# Tuning a nanobody against an SMI1/KNR4 family protein

The starting design was a 115-residue nanobody (VHH) that sat with all three CDRs against an SMI1/KNR4 family protein from Bacillota.

Target sequence: MTIVELEKELNKIGVPKELYSLMIGGFPNEKLCIVKEESWQVYYSERGHKSGLNVFDTEADACEFFLRKMKRYSTI

Starting nanobody: QLQLVESGGGLVQAGGSMRLSCAASRNIILSKIGWHRQAPGKQRELVAKIVYDRIGYADSVKGRFTISRDNTKNTVYLQMNSLKVEDTAVYYCAALTLRDHRTYWGQGTQVTVSS

This is the structural model for those sequences.
Amino acid sequence: MTIVELEKELNKIGVPKELYSLMIGGFPNEKLCIVKEESWQVYYSERGHKSGLNVFDTEADACEFFLRKMKRYSTI
Amino acid sequence: QLQLVESGGGLVQAGGSMRLSCAASRNIILSKIGWHRQAPGKQRELVAKIVYDRIGYADSVKGRFTISRDNTKNTVYLQMNSLKVEDTAVYYCAALTLRDHRTYWGQGTQVTVSS
């Protein structure tokens, strides 16, 4: 699964865009984030902090983890 | 830890109305909030949900129940109209938080609809 496929799937299952940030990085308030730096990172960002940081070697593993977390917020 | 406290339950005659409240100990705008109910001898079922600006209802309550959120009070409501005896259950508020991906539950409030 790629970032492009992840974005399409999140839209398809109706996860509100306000809950996540794809490939922007930084410290957006109260969002689940995925970014590629040295490695793939998935983290929750709030009040200038990263929490629950998970690191992955591959895009596929990071995207699968991200989707698994966000499926619970599906509105369909 | 997120705390949820339901209130507003009680006894009501069929055809009546009741409003339940779920007060949260912190901001819940980006949480998935659901009202669930469990009748005696039955499985707990989702009746209404809100995620940011998106709302959903179970078919059995559509047109009769309305979920809403007051973000200034960290409170979610369930307005129940045209109540039926079949709506008799313990009603639970649940919140799935983005911070830790955990579901937090209130203690429940009894709703009893008499004929």

Numbering is sequential along each chain, not an antibody scheme. In CDR3, L98 nestled among target L19, K31, Y44, M70 and Y73, while R99 formed a salt bridge with target E46. The loop's backbone hydrogen-bonded to target R72 and Y73. In CDR2, V51, Y52 and R54 gathered around target P16, and CDR1 contributed L30 and K32.

All structures and binding effects here were computed, not measured, and may be mistaken. Each step mutated the baseline, meaning the best design up to that point.

## Step 1: R99→K + H101→W

What R99→K + H101→W did to predicted binding was weaken it. In CDR3, lysine preserved arginine's salt bridge to target E46. Tryptophan kept histidine's contacts with target L32, K69 and R72 and also reached Y73, to which binder L96 gained a backbone hydrogen bond. These added contacts did not explain the loss, and the starting design remained the baseline.

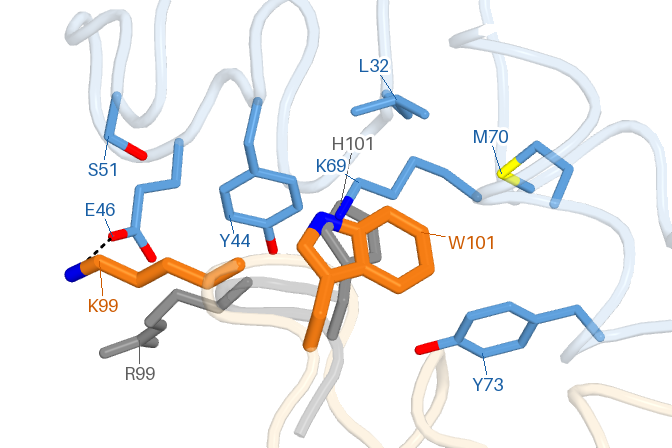
R99→K + H101→W near target Y44, E46, K69 and Y73, with old side chains gray, new ones orange and target residues blue. Dashes in these pictures mark polar contacts in a single prediction; some don't hold up in repeat predictions, and the text doesn't count them.

## Step 2: R99→K + H101→Q

The prediction placed R99→K + H101→Q above the baseline. K99 again paired with target E46. Glutamine gave up target L32 but lay against Y73 and hydrogen-bonded to it. Binder L98 and T103 lost their hydrogen bonds to target Y73 and R72, respectively.

Since step 1 shared K99, glutamine was what separated the two results, perhaps because a slim polar side chain suited this stretch of target helix better than a bulky ring. Both mutations were carried forward.

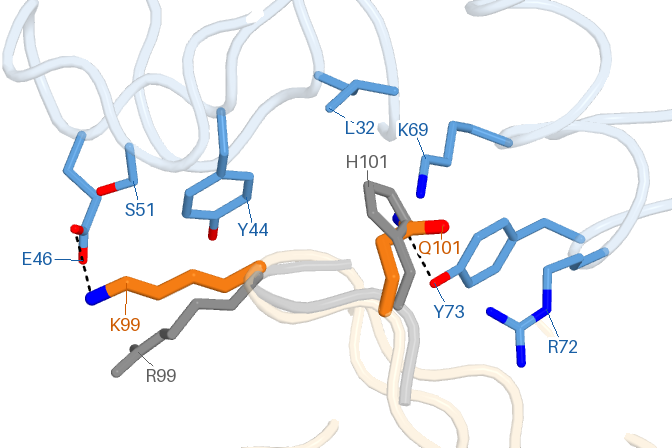
R99→K + H101→Q with target Y44, E46, K69, R72 and Y73.

## Step 3: K32→P + K99→P

K32→P + K99→P seemed to hurt modelled binding badly. In CDR1, P32 still touched target Y73 but lost lysine's hydrogen bond to the R72 backbone. In CDR3, P99 kept target Y44 and lost the E46 salt bridge. Binder K49 picked up hydrogen bonds to the target backbone at R72 and S74, evidently too little compensation. The missing charge or proline's backbone restrictions could have been responsible, and neither mutation was kept.

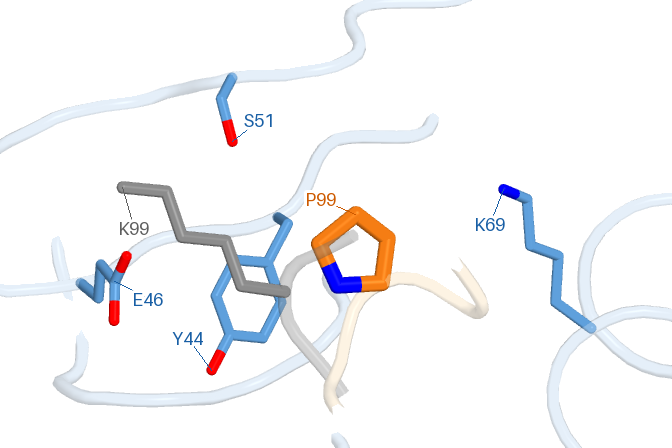
K99→P beside target Y44, E46, S51 and K69.

## Step 4: R54→D + L98→F

According to the prediction, R54→D + L98→F bound far worse than the baseline. In CDR2, aspartate could not replace arginine's hydrogen bond to the backbone of target G14. Phenylalanine retained leucine's neighbours and added target K31 and L32, while binder Q101 lost its hydrogen bond to target Y73. The larger ring may have nudged CDR3 out of position, though its effect could not be separated from the charge reversal at 54. The pair was dropped.

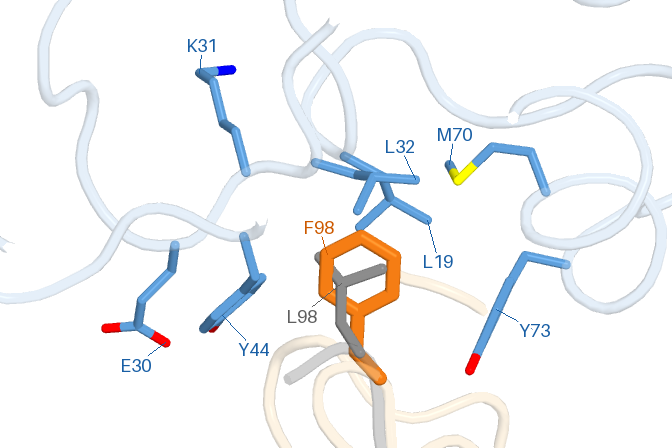
L98→F among target L19, K31, L32, Y44, M70 and Y73.

## Step 5: L30→G + K32→P + I55→T

Next came L30→G + K32→P + I55→T, which diminished predicted binding. Leucine had rested on target E30, whereas glycine only grazed L19. Proline again removed the hydrogen bond to target R72, and CDR2 position 55 had no stable contact before or after. A thinner CDR1 surface was a plausible cause, despite a new hydrogen bond from binder R54 to target T75. The baseline stood.

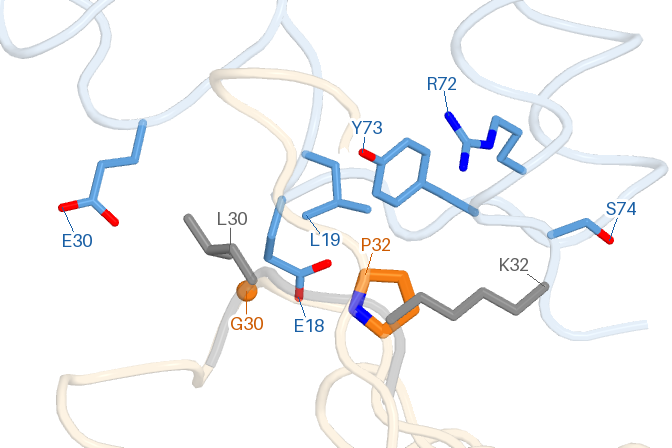
L30→G + K32→P with target L19, E30, R72 and Y73.

## Step 6: I29→R + T103→E

Predicted binding after I29→R + T103→E was stronger. In CDR1, isoleucine had made no lasting contact, but the longer, positive arginine formed a salt bridge with target E30. Neighbouring binder L30 also regained target L19. In CDR3, T103 had only brushed target R72, and glutamate found no steady partner. The new charge pair was the likelier explanation, although neither mutation was tested alone. Both joined the baseline.

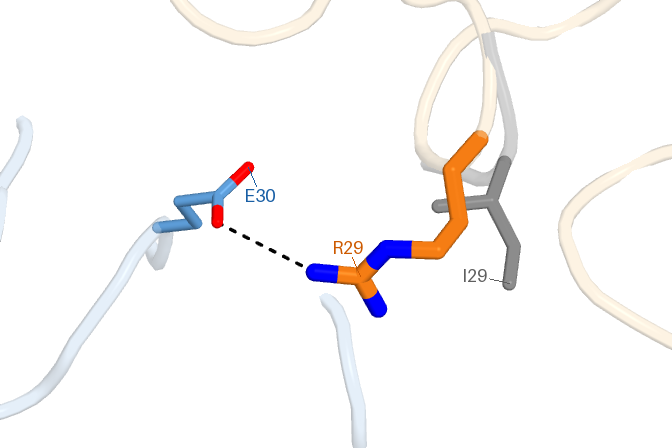
I29→R beside target E30.

## Step 7: R29→I + L30→T + Q101→H

R29→I + L30→T + Q101→H left computed binding about where it was. The salt bridge to target E30 disappeared, and threonine held L19 but not E30. Histidine traded glutamine's hydrogen bond to target Y73 for contact with L32. Meanwhile binder L98 recovered target K31 and its backbone hydrogen bond to Y73, possibly offsetting those losses. The E30 bridge thus looked dispensable in this combination, but the baseline was unchanged.

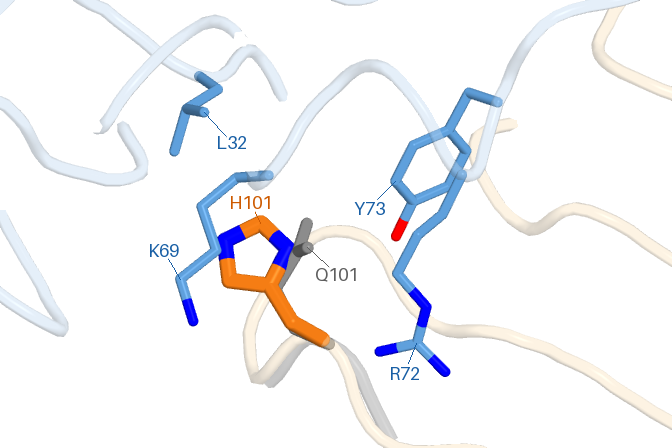
Q101→H with target L32, K69, R72 and Y73.

## Step 8: K99→R + Q101→H

The calculation put K99→R + Q101→H far below the baseline. This reversal of step 2 kept the salt bridge to target E46, but arginine lacked lysine's close packing against that residue. Histidine again lost the hydrogen bond to target Y73, while the backbone of binder L98 regained one.

Because H101 had been tolerated in step 7, suspicion fell on R99 or the combination, though the contact changes looked modest for so large a drop. K99 and Q101 stayed.

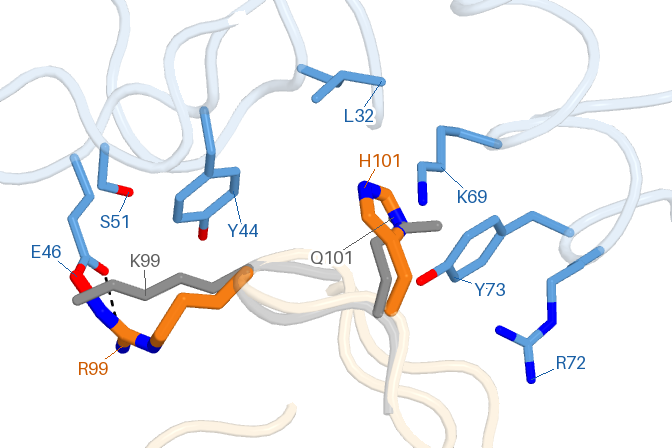
K99→R + Q101→H near target L32, Y44, E46 and Y73.

## Step 9: T97→A + K99→R + Q101→H

T97→A + K99→R + Q101→H appeared to hurt predicted binding. Positions 99 and 101 behaved as in step 8, and binder R29 also lost its bridge to target E30. Alanine kept the hydrogen bond from CDR3 position 97 to target Y73, since it came from the backbone. The loss was milder than in step 8, suggesting that threonine's side chain mattered little, though the contacts did not explain the difference. Nothing was retained.

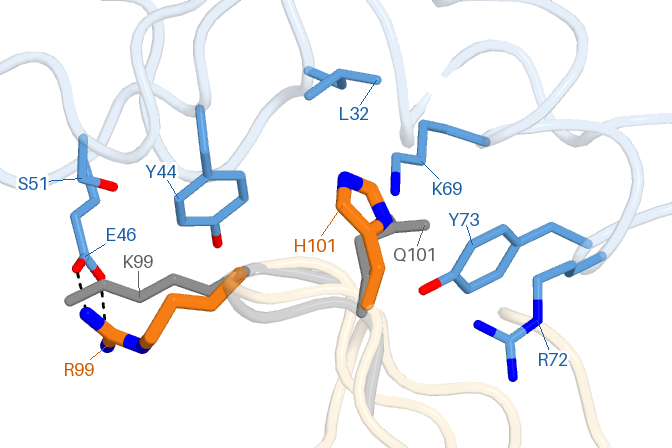
The K99→R + Q101→H portion of this step, with target Y44, E46, K69 and Y73.

## Step 10: R54→G + L96→K + K99→R

The R54→G + L96→K + K99→R variant was predicted to bind far worse than the baseline. It could not be placed reliably on the target, so only the old contacts offered clues. Glycine removed the side chain that had reached target G14, P16 and T75. Lysine put a positive charge where leucine had lain against target R72 and Y73, which may have repelled that arginine. All three mutations were discarded.

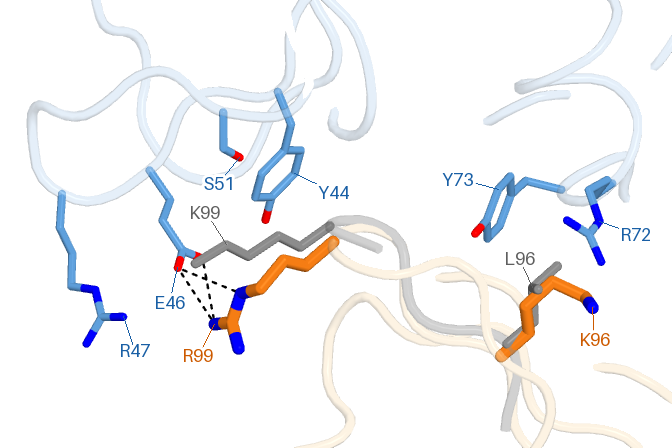
L96→K + K99→R with target Y44, E46, R72 and Y73.

## Step 11: K49→N + L98→D + Q101→H

With K49→N + L98→D + Q101→H, modelled binding was diminished. Aspartate hydrogen-bonded to target Y44 but gave up leucine's packing against L19, Y44, M70 and Y73, probably a poor trade in such a hydrophobic patch. In CDR2, position 49 shifted from skimming target S74 and T75 to skimming I76. Histidine reproduced glutamine's contacts this time, leaving D98 the main suspect. The baseline held.

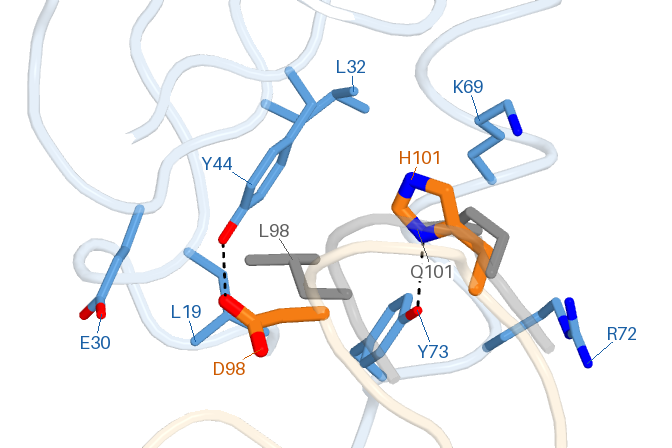
L98→D + Q101→H among target L19, Y44, K69, R72 and Y73.

## Step 12: V51→D + L98→N

Expected binding after V51→D + L98→N was much weaker, and no dependable bound arrangement emerged. Valine had sat against target P16, Y73 and T75, and leucine had met Y73 from the neighbouring patch. Making both polar probably stripped hydrophobic support from CDR2 and CDR3 at once, since these groups are costly to bury without partners. Neither went forward.

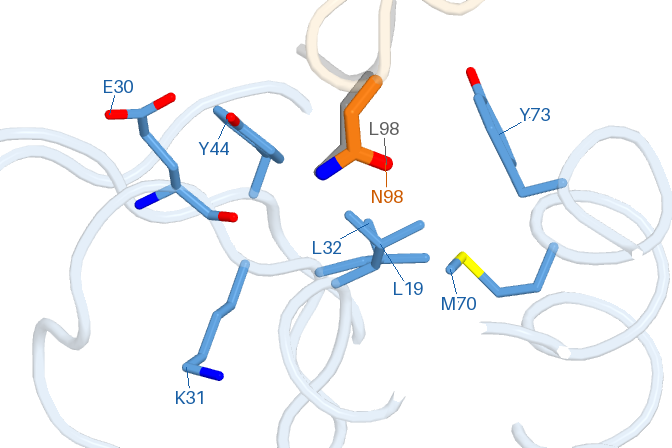
L98→N with target L19, Y44, M70 and Y73.

## Step 13: L98→Y + K99→R

What L98→Y + K99→R did to computed binding was weaken it sharply. Tyrosine kept leucine's neighbours and hydrogen-bonded to the target backbone at L19 and L32, while its own backbone bonded to Y73. Arginine retained target Y44 and the E46 bridge. Binder Q101 swapped its hydrogen bond to target Y73 for one to the K69 backbone.

The contacts did not readily explain the drop. Still, phenylalanine had accompanied the same lost Q101 bond, hinting that rings at 98 disturbed the loop. The pair was set aside.

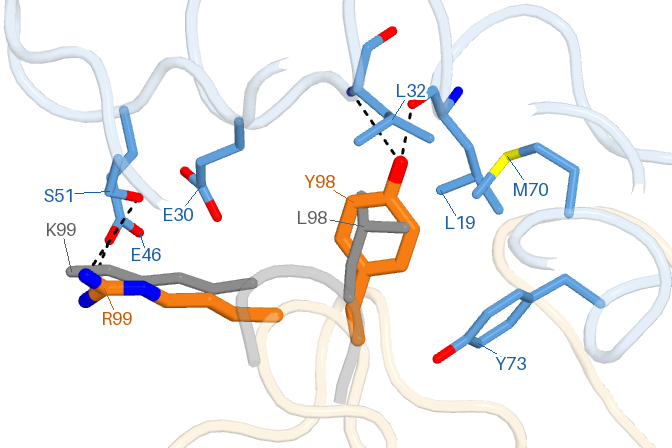
L98→Y + K99→R near target L19, L32, E46, M70 and Y73.

## Step 14: V51→Y + Y52→R

Modelling placed V51→Y + Y52→R far below the baseline. Both CDR2 positions kept their neighbours, with Y51 adding a hydrogen bond to the target Y73 backbone and R52 a salt bridge to target E18. However, binder K32 lost its contact with target Y73, and binder R54 its hydrogen bond to target G14. A large ring in valine's place may have pushed the surrounding residues away. The baseline was kept.

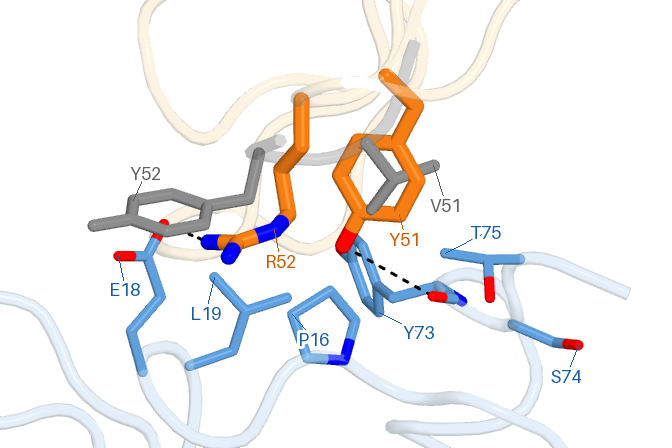
V51→Y + Y52→R with target P16, E18, Y73 and T75.

## Step 15: K32→A + Y52→R + I55→T

K32→A + Y52→R + I55→T seemed to help predicted binding. Alanine stayed against target Y73 but lost the hydrogen bond to the R72 backbone. Binder K49 took over, bonding to the target backbone at R72 and S74, as in step 3. R52 lay along target P16 and L19, where tyrosine had met P16 and E18, and T55 just reached target T75. Binder D53 was no longer close to the like-charged target E18, although binder L98 lost target M70.

Reduced repulsion and the K49 bonds may have contributed, but both had also appeared in losing variants, and no mutation was isolated. The presence of R52 here pointed to Y51 as the likelier problem in step 14. All three mutations were carried forward.

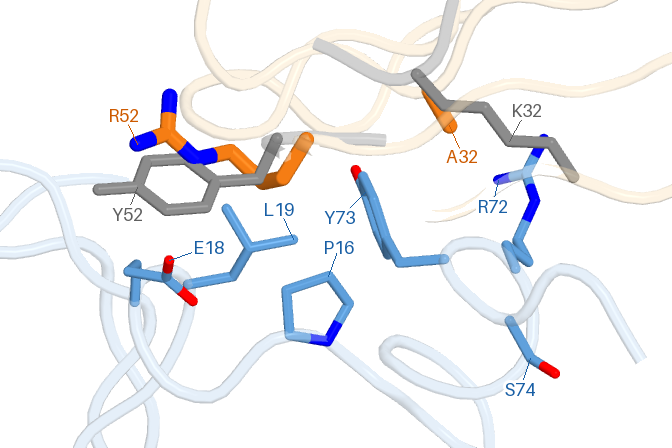
K32→A + Y52→R beside target P16, E18, L19, R72 and Y73.

## Step 16: L96→H + L98→K

According to the prediction, L96→H + L98→K bound far worse than the baseline. The model gave no trustworthy placement from which to read new contacts. L96 had covered target R72 and Y73, and L98 had filled the space by L19, Y44 and Y73. Polar or charged replacements probably undid the hydrophobic cover around that central tyrosine. Both leucines stayed.

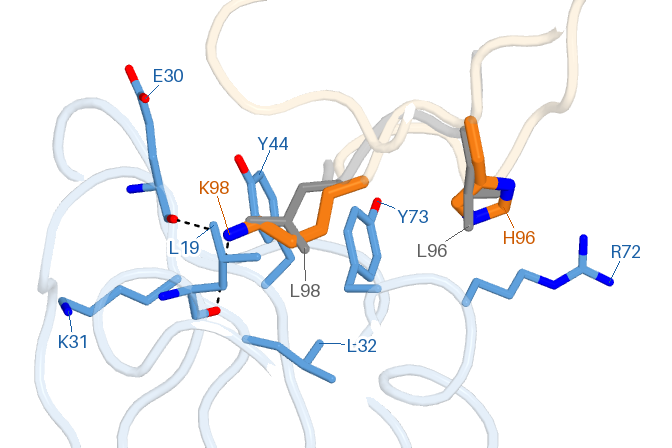
L96→H + L98→K with target L19, Y44, R72 and Y73.

## The resulting design and what the target wants

The best design came from step 15 and was predicted to bind far better than the start, with a confidently modelled interface. It carried I29→R + K32→A + Y52→R + I55→T + R99→K + H101→Q + T103→E.

Final nanobody: QLQLVESGGGLVQAGGSMRLSCAASRNIRLSAIGWHRQAPGKQRELVAKIVRDRTGYADSVKGRFTISRDNTKNTVYLQMNSLKVEDTAVYYCAALTLKDQREYWGQGTQVTVSS

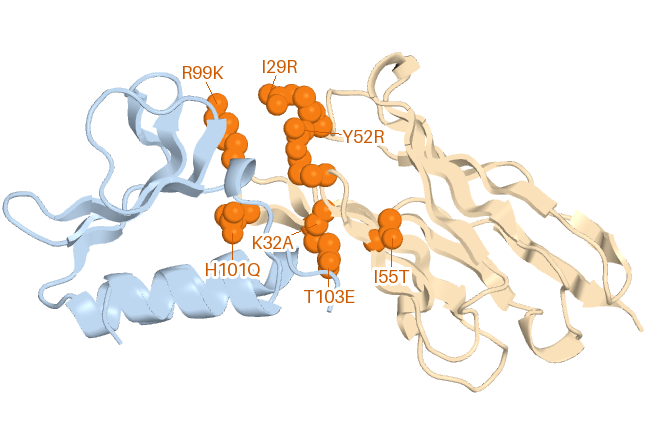
The whole final complex, with the target pale blue, the binder pale orange and side chains that differ from the start as orange spheres.

The predictions favored compact hydrophobic side chains around target Y73: binder V51 toward P16, L96 toward R72, and L98 toward L19 and Y44. Every variant that replaced one of these with an aromatic, polar or charged residue fared worse, though always alongside other mutations.

Around that core they favored well-placed polar partners: K99 for target E46, Q101 for target Y73, R54 for the target G14 backbone and, less critically, R29 for target E30. A small A32 and a long R52 worked in combination with T55, with binder K49 bonding to the target backbone at R72 and S74. Binder position 97 contributed through its backbone.

They argued against proline at binder positions 32 and 99, tryptophan at 101, pairing R99 with H101, and removing R54. They also gave no reason to trade the aliphatic core for extra hydrogen bonds, since variants that made that trade were still predicted to bind more weakly.